Designing a minibinder for a DUF1993 domain-containing protein

How does a small protein grip a surface that mixes oily side chains, opposite charges and exposed backbone? This site on the target, a DUF1993 domain-containing protein, spreads all of these across a loop and nearby helices. Covering nonpolar groups is generally favorable, but polar groups that lose their water need new partners.

Target sequence: MTLSMYQASVPVFVRALENLTAVLKKGHAHAQAKGVDDAVLLQTRLIPDMLPLVKQVQIACDMACRGTARLAGVEPASFEDNEVTFEQIYDRIGRAVTYVKGFGAEQIDGSETRAIHLKMRSGELDYEGRAYLLEFVLPNVFFHCTTAYNILREAGTEIGKQDFIGRH

Starting binder, 64 residues: MTLYERIAAAYRAMTLEERRLFVETLEEIAPPELRRDPRILAVVYVEYQKRLRELMRRTGLPPR

The two are predicted to dock like this:
């Protein structure tokens, strides 16, 4: 009946990342049809000083994984940023989904008031778990997923909002 | 139109392979903190054009 911290995190992240894989597969297929190498598309940016597609995906994965682990009170896992092909990106997203799914409701629920301390370039941030999830993790996950979507669409992939949101 | 807006428009008109060459040139010439500076981007654009012309001369094809 009520929304739990678990229901607002793990299944939401999993769905966002699985939908991201689906739009990436469409973008990959479009690039292949046009004879564009994986590395060319993966290094594509909307504007020169923004992060490329590959980094957008890596950060979306990292934010979901680190967000989940910190809500559970567990030290986040670290993933190397070394992907240069779409197959490697699919593998990375799969590993992130598996990692996030490894946390159950018993580990996440009750984290609403858990103290979470972050070191950021702009200084240190202190959150409680509810604010951390709603104000930091979820916005970041969707920001990077949306940016990845926009790069793919701007590059010519025939995708729309329904592809981003996914079916249900 | 500001200098930044002109460079952004030029970038958006590039093919994906040309964008890759532009970004490679940008990262070689400019440290991260200067990559939004329009004057740096203009210098990078000139160097990018030189590299693109040389690449086209050698291969007869656009950059990857």
């Amino acid at each position: 009946m009520t929304l739990s911290m678990y229901q607002a995190s793990v299944p939401v992240f999993v769905r966002a990342l699985e939908n991201l894989t689906a739009v990436l597969k469409k973008g990959h297929a479009h690039a292949q049809a046009k004879g564009v190498d994986d590395a060319v598309l993966l290094q594509t940016r909307l504007i020169p000083d923004m992060l490329p597609l590959v980094k957008q995906v890596q950060i979306a994965c990292d934010m979901a994984c680190r967000g989940t682990a910190r809500l559970a009170g567990v030290e986040p896992a670290s993933f190397e940023d070394n992907e240069v092909t779409f197959e490697q990106i699919y593998d990375r997203i799969g590993r992130a989904v598996t990692y996030v799914k490894g946390f159950g409701a018993e580990q996440i629920d009750g984290s609403e008031t858990r103290a979470i301390h972050l070191k950021m370039r702009s200084g240190e941030l202190d959150y409680e778990g509810r604010a951390y999830l709603l104000e930091f993790v979820l916005p970041n996950v969707f920001f990077h997923c949306t940016t990845a979507y926009n790069i793919l669409r701007e590059a010519g992939t025939e995708i729309g909002k329904q592809d981003f949101i996914g079916r249900h | 139109m500001t200098l930044y807006e002109r460079i952004a428009a030029a970038y958006r008109a590039m093919t994906l392979e040309e964008r890759r060459l532009f970004v490679e040139t940008l990262e070689e010439i400019a440290p991260p903190e200067l990559r939004r500076d329009p004057r740096i981007l203009a210098v990078v654009y000139v160097e990018y054009q030189k590299r693109l012309r040389e690449l086209m001369r050698r291969t007869g094809l656009p950059p990857r």

The structures and binding effects here are computed, so experiments might tell a different story. Every substitution is in the binder, and each trial is compared with the reference, the best design so far, beginning with the starting binder.

Trial 1. What comes of changing glutamate 24 to arginine and valine 46 to proline?

Prediction: The pair is predicted to weaken binding. Neither original residue touches the target steadily, and the variant cannot be placed with confidence. Proline may disturb the binder's third helix, but its effect is not separated from the charge reversal.

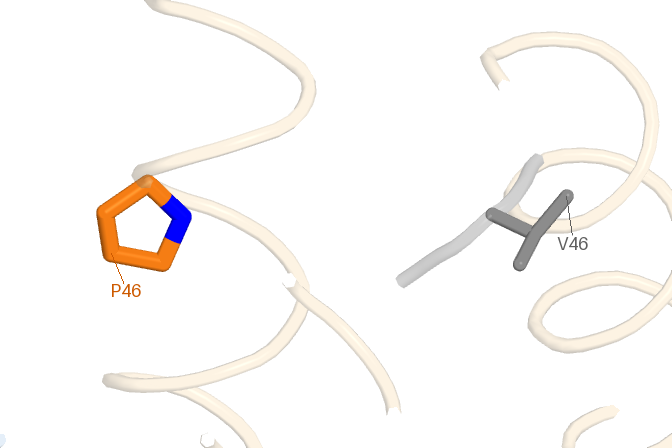
Valine 46 to proline, overlaid on the reference pose, with the old side chain gray, the new one orange and no target residue (blue in other close-ups) near enough to draw. Dashes in these pictures mark polar contacts in a single prediction; some don't hold up in repeat predictions, and the text doesn't count them.

Trial 2. How does valine 23 to tryptophan fare?

Prediction: It is predicted to be damaging. Val23, in the binder's second helix, rests against target Arg45, while the variant has no reliable pose. The double ring may be too bulky here.

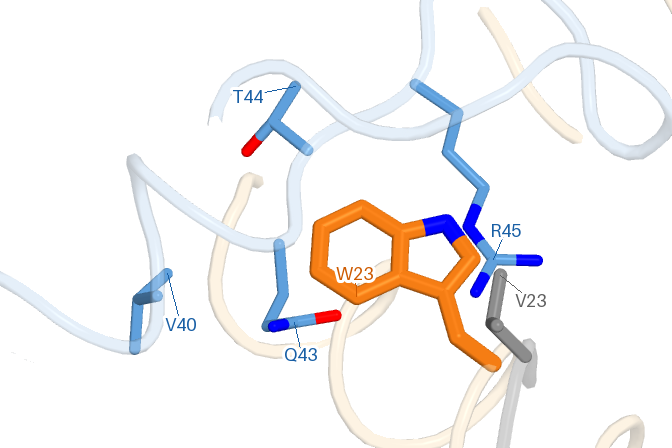
Valine 23 to tryptophan, with target Val40, Gln43, Thr44 and Arg45.

Trial 3. What about valine 23 to glutamate with arginine 64 to methionine?

Prediction: Binding is predicted to weaken. Of the two original residues, only valine touches the target steadily, at Arg45. Glutamate could in principle pair with that arginine, but the variant's placement is uncertain, and neither substitution can be singled out.

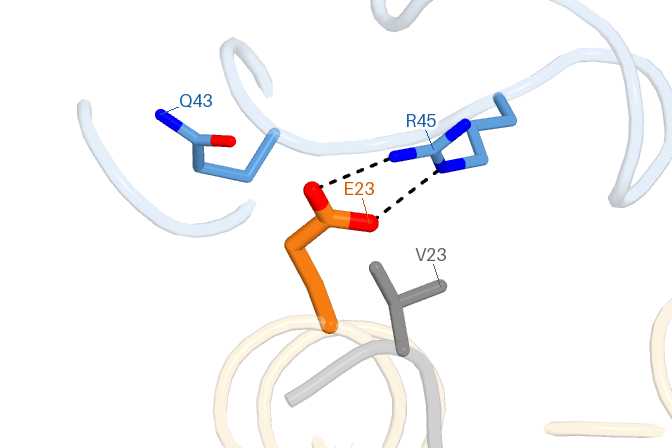
Valine 23 to glutamate, with target Gln43 and Arg45.

Trial 4. What does tyrosine 11 to tryptophan do?

Prediction: This substitution is predicted to weaken binding. From the binder's first helix, Tyr11 hydrogen-bonds to the backbone of target Arg45 and lies against Leu46, Ile47 and Pro48. Tryptophan yields no dependable pose, perhaps because it is larger and lacks the hydroxyl.

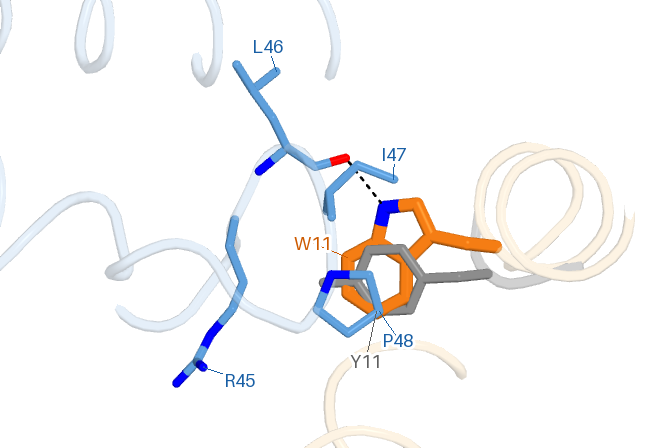
Tyrosine 11 to tryptophan, with target Arg45, Leu46, Ile47 and Pro48.

Trial 5. What follows from arginine 36 to asparagine?

Prediction: Weaker binding is predicted. Arg36, in a binder loop, forms a salt bridge with target Asp49. Short, neutral asparagine cannot supply that charge pairing, a plausible cause, although the variant's contacts are unresolved.

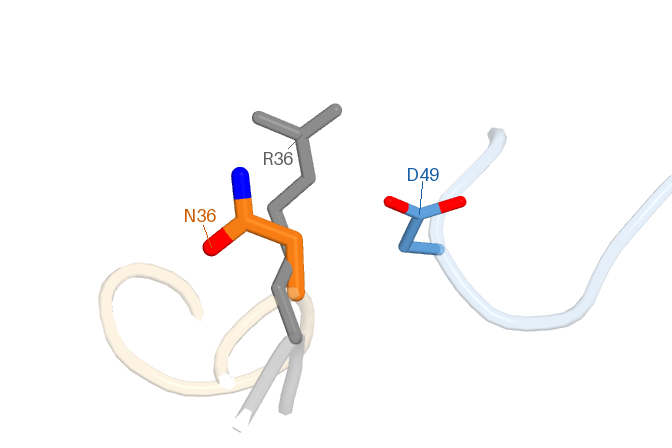
Arginine 36 to asparagine, with target Asp49.

Trial 6. How do tyrosine 11 to isoleucine, glutamate 17 to proline and arginine 19 to valine fare together?

Prediction: They are predicted to be damaging. The set removes the tyrosine's backbone hydrogen bond, the glutamate beside target Val40 and the arginine's salt bridge to target Glu154. No clear pose emerges, and any of these losses could contribute.

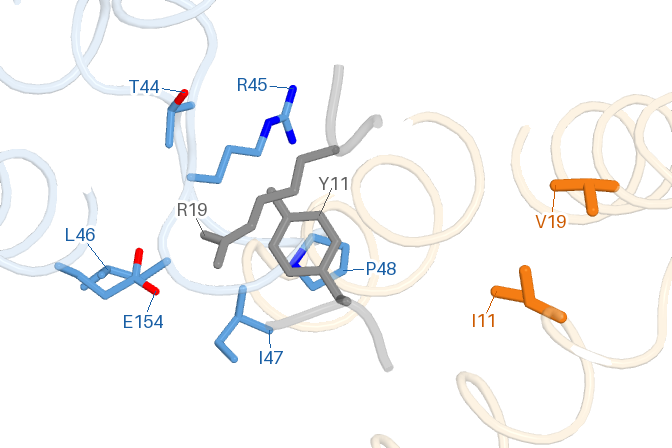
Tyrosine 11 to isoleucine and arginine 19 to valine, overlaid on the reference pose, with target Thr44 through Pro48 and Glu154.

Trial 7. What does alanine 8 to isoleucine do?

Prediction: It is predicted to strengthen binding greatly, and this variant becomes the reference. Ala8, in the binder's first helix, only grazes target Ile47, whereas isoleucine sits against both Ile47 and Pro48. The larger hydrocarbon probably fills space over this nonpolar stretch that a methyl group leaves open.

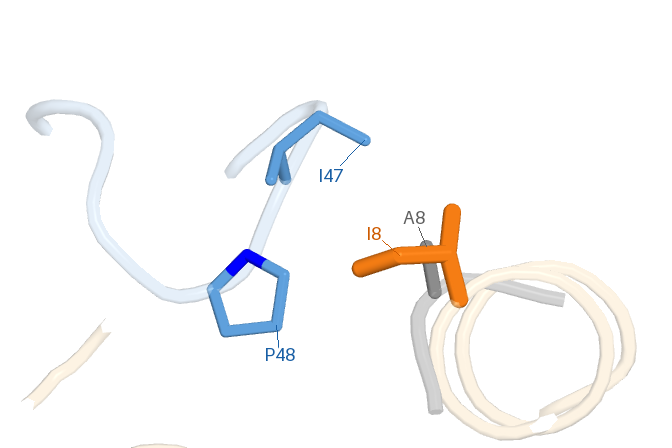
Alanine 8 to isoleucine, with target Ile47 and Pro48.

Trial 8. What about arginine 12 to histidine, valine 46 to proline and lysine 50 to arginine?

Prediction: The combination is predicted to be severely damaging. In the reference, binder Arg12 forms a salt bridge with target Glu154, while the other two residues make no lasting target contact. The variant cannot be positioned reliably. Proline within a helix is again a suspect, though an unproven one.

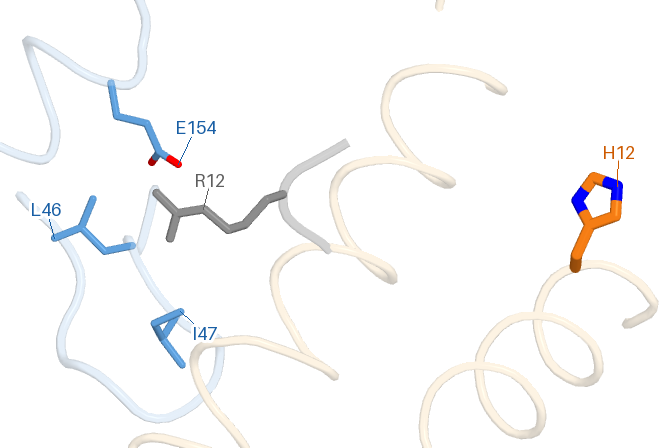
Arginine 12 to histidine, overlaid on the reference pose, with target Leu46, Ile47 and Glu154.

Trial 9. What comes of arginine 12 to tyrosine with valine 23 to leucine?

Prediction: The pair is predicted to be advantageous, and both substitutions join the reference. Tyrosine gives up the salt bridge to target Glu154, but hydrogen-bonds to the Leu46 backbone and lies against Leu46, Ile47 and Glu154. Leucine keeps valine's contact with target Arg45 and also reaches Thr44 and Pro48. Elsewhere, binder Leu16 and Arg20 gain contacts, while Tyr11 and Arg19 give some up. Broader coverage of the loop may explain the gain, which belongs to the pair.

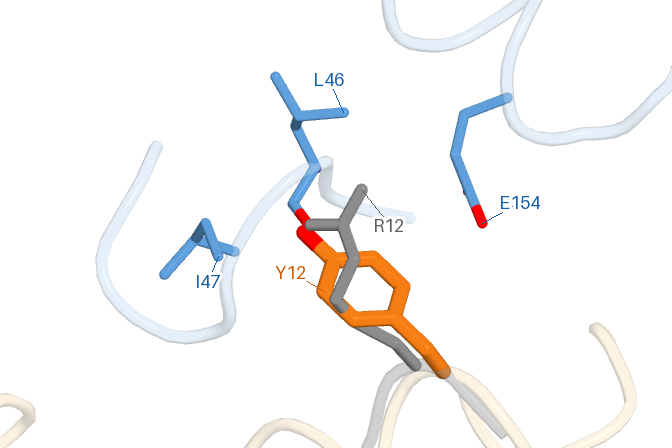
Arginine 12 to tyrosine, with target Leu46, Ile47 and Glu154.

Trial 10. How does arginine 64 to lysine fare?

Prediction: It is predicted to be tolerated, with binding about unchanged, and the reference keeps arginine. Both side chains are positive, and neither engages the target steadily from the binder's tail.

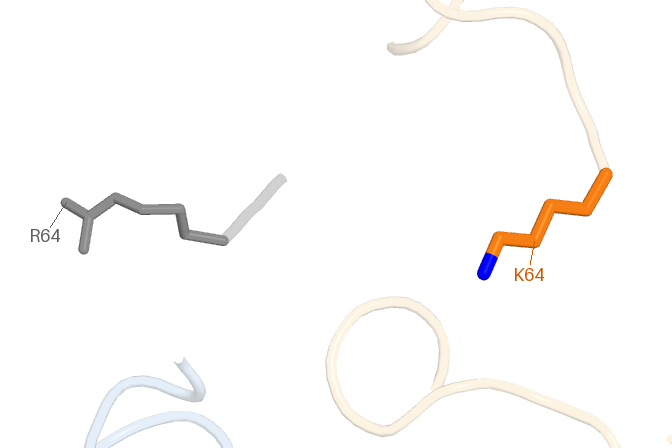
Arginine 64 to lysine, with the reference binder overlaid on the new pose and no target residue near enough to draw.

Trial 11. What follows from leucine 23 to glutamine?

Prediction: Binding is predicted to weaken. Glutamine retains contact with target Arg45 but loses Thr44 and Pro48. Binder Tyr12 and Leu16 also stop packing against target Leu46 and Thr44, respectively. A polar amide seems a poor substitute for leucine's branched hydrocarbon tip.

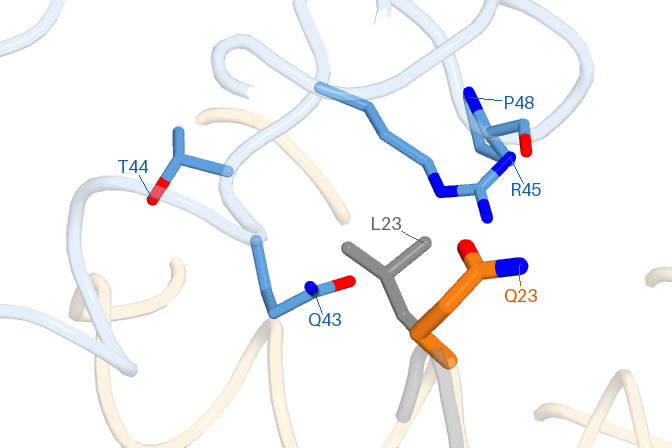
Leucine 23 to glutamine, with target Gln43, Thr44, Arg45 and Pro48.

Trial 12. What about tyrosine 11 to phenylalanine with leucine 23 to alanine?

Prediction: Together they are predicted to weaken binding sharply. Phenylalanine touches target Ile47 and Pro48 but has no hydroxyl for the Arg45 backbone. Alanine reaches only target Arg45, and binder Leu16 loses target Thr44 and Ala155. Both the missing hydrogen bond and the thinner packing may matter.

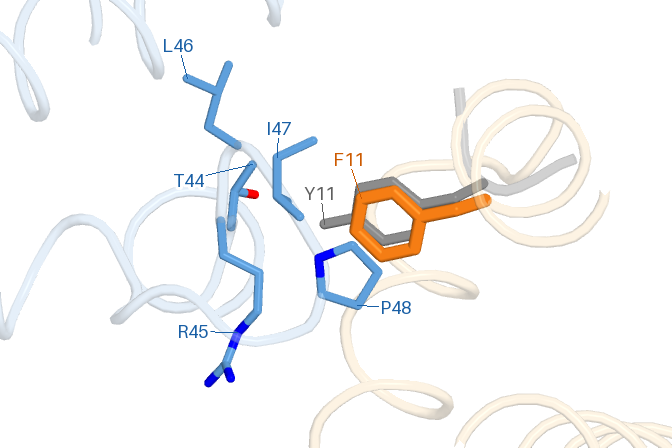
Tyrosine 11 to phenylalanine, with target Thr44 through Pro48.

Trial 13. What does glutamate 27 to leucine do?

Prediction: It is predicted to be highly damaging. Glu27, in the binder's second helix, forms a salt bridge with target Arg45, and the leucine variant has no trustworthy pose. That arginine probably needs a negative partner here.

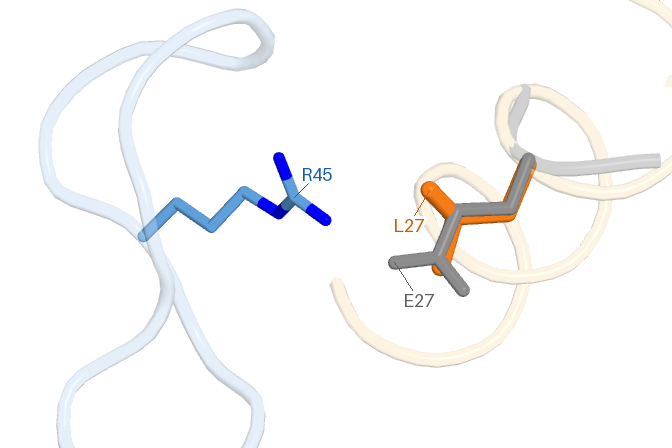
Glutamate 27 to leucine, overlaid on the reference pose, with target Arg45.

Trial 14. How do tyrosine 12 to histidine, arginine 20 to leucine and glutamate 27 to aspartate fare together?

Prediction: They are predicted to strengthen binding, and all three enter the reference. Histidine sheds tyrosine's packing but keeps the hydrogen bond to the backbone of target Leu46. Leucine touches target Gln43 as well as the Val40 that arginine reaches, and aspartate preserves the salt bridge to target Arg45. The added packing may help, but no substitution is isolated. Histidine is evidently acceptable at position 12 in this setting, so trial 8 is weak evidence against it.

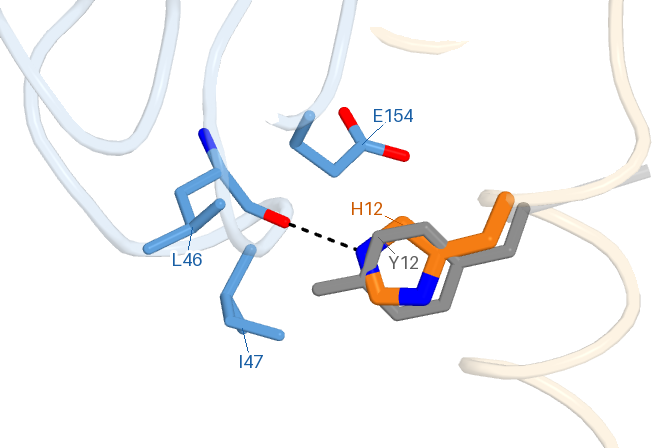
Tyrosine 12 to histidine, with target Leu46, Ile47 and Glu154.

Trial 15. What comes of glutamate 17 to tyrosine, arginine 19 to lysine and leucine 23 to glycine?

Prediction: Much weaker binding is predicted. Tyrosine maintains the contact with target Val40, and lysine the salt bridge to target Glu154. Glycine, however, loses target Thr44 and Pro48 and scarcely reaches Arg45. That gap, along with glycine's tendency to loosen helices, is a plausible contributor, though the other substitutions may share the cost.

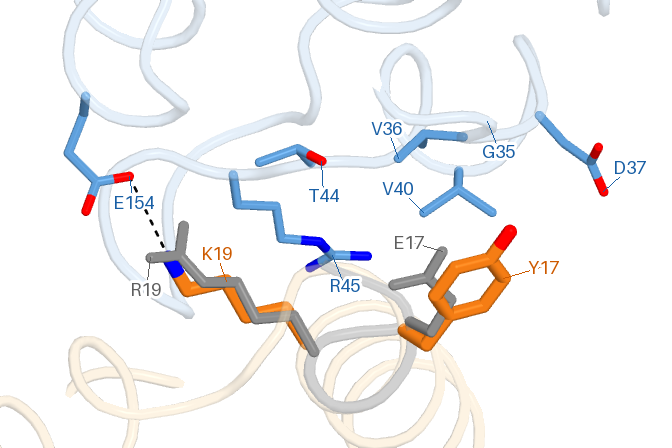
Glutamate 17 to tyrosine and arginine 19 to lysine, with target residues including Val40, Thr44, Arg45 and Glu154.

Trial 16. How does leucine 23 to phenylalanine fare?

Prediction: This substitution is predicted to weaken binding greatly. Like leucine, the ring touches target Thr44, Arg45 and Pro48, although binder Tyr11 loses its packing against target Arg45. The contacts hardly explain so large an effect; a rigid, flat ring may simply fit less well.

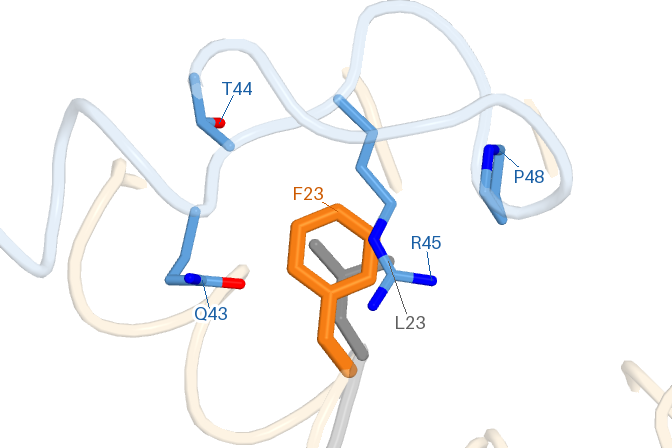
Leucine 23 to phenylalanine, with target Gln43, Thr44, Arg45 and Pro48.

Trial 17. What follows from phenylalanine 22 to tryptophan?

Prediction: It is predicted to be damaging. Either ring reaches from the binder's second helix to target Pro48, so the contacts leave the difference unexplained.

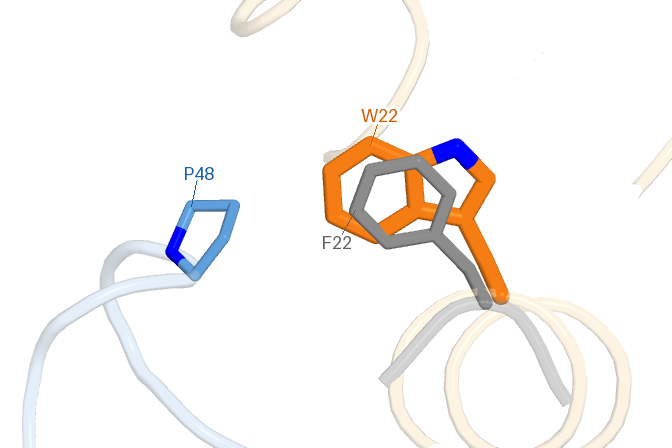
Phenylalanine 22 to tryptophan, with target Pro48.

Trial 18. What about leucine 23 to glycine with aspartate 27 to glutamate?

Prediction: The pair is predicted to weaken binding. Glutamate keeps the salt bridge to target Arg45, but glycine merely brushes that residue, and binder Leu16 and Leu26 lose target Thr44 and Pro48, respectively. New contacts, including a hydrogen bond from binder Tyr4 to target Asp49, apparently do not make up for the lost packing.

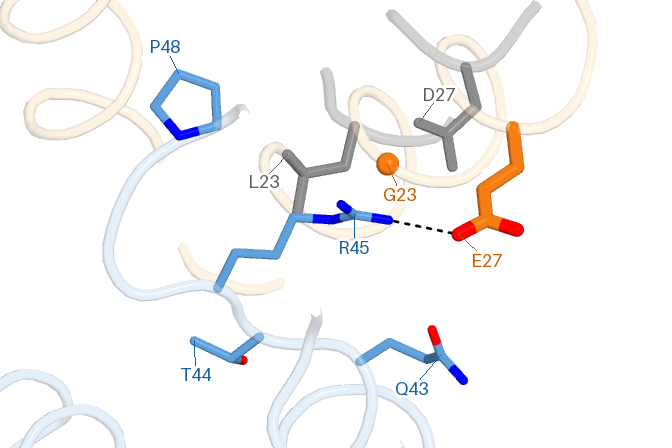
Leucine 23 to glycine and aspartate 27 to glutamate, with target Gln43, Thr44, Arg45 and Pro48.

The best design in the series is that of trial 14, predicted to bind far more strongly than the start. It carries alanine 8 to isoleucine, arginine 12 to histidine, arginine 20 to leucine, valine 23 to leucine and glutamate 27 to aspartate, and its interface is modelled with confidence.

Final sequence: MTLYERIIAAYHAMTLEERLLFLETLDEIAPPELRRDPRILAVVYVEYQKRLRELMRRTGLPPR

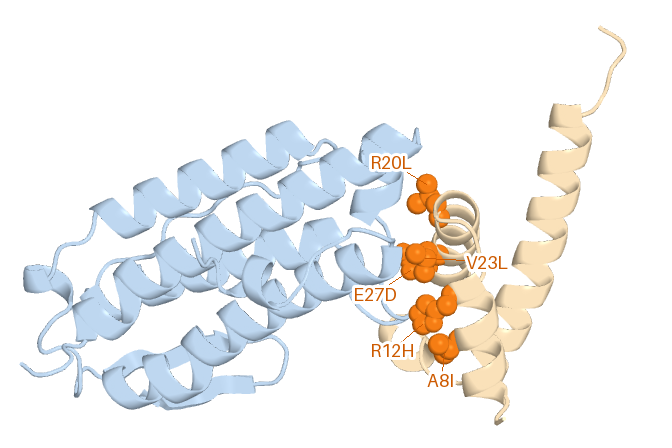
The whole final complex, with the target pale blue, the binder pale orange and side chains that differ from the start as orange spheres.

What does this target want from a binder? The predictions favor well-fitted nonpolar cover for its loop, with binder Ile8, Phe22, Leu23 and Leu26 gathered around target Pro48. Isoleucine at position 8 is the clearest individual gain. Position 23 appears to need a medium-sized aliphatic side chain, with leucine preferred. Binder Leu16 and Leu20 extend the cover onto the target's helices, though neither is tested alone.

Around that patch, the predictions favor polar partners: binder Tyr11 and His12 for the backbone of target Arg45 and Leu46, an acid at binder position 27 for target Arg45, and binder Arg36 for target Asp49. Binder Arg19 pairs with target Glu154, but its separate worth is unknown. The predictions disfavor removing the charge at 27 or 36, placing tryptophan at 11 or 22, and putting an aromatic or polar residue at 23. On the less direct evidence of combined substitutions, they also disfavor very small residues at 23 and proline in the binder's helices.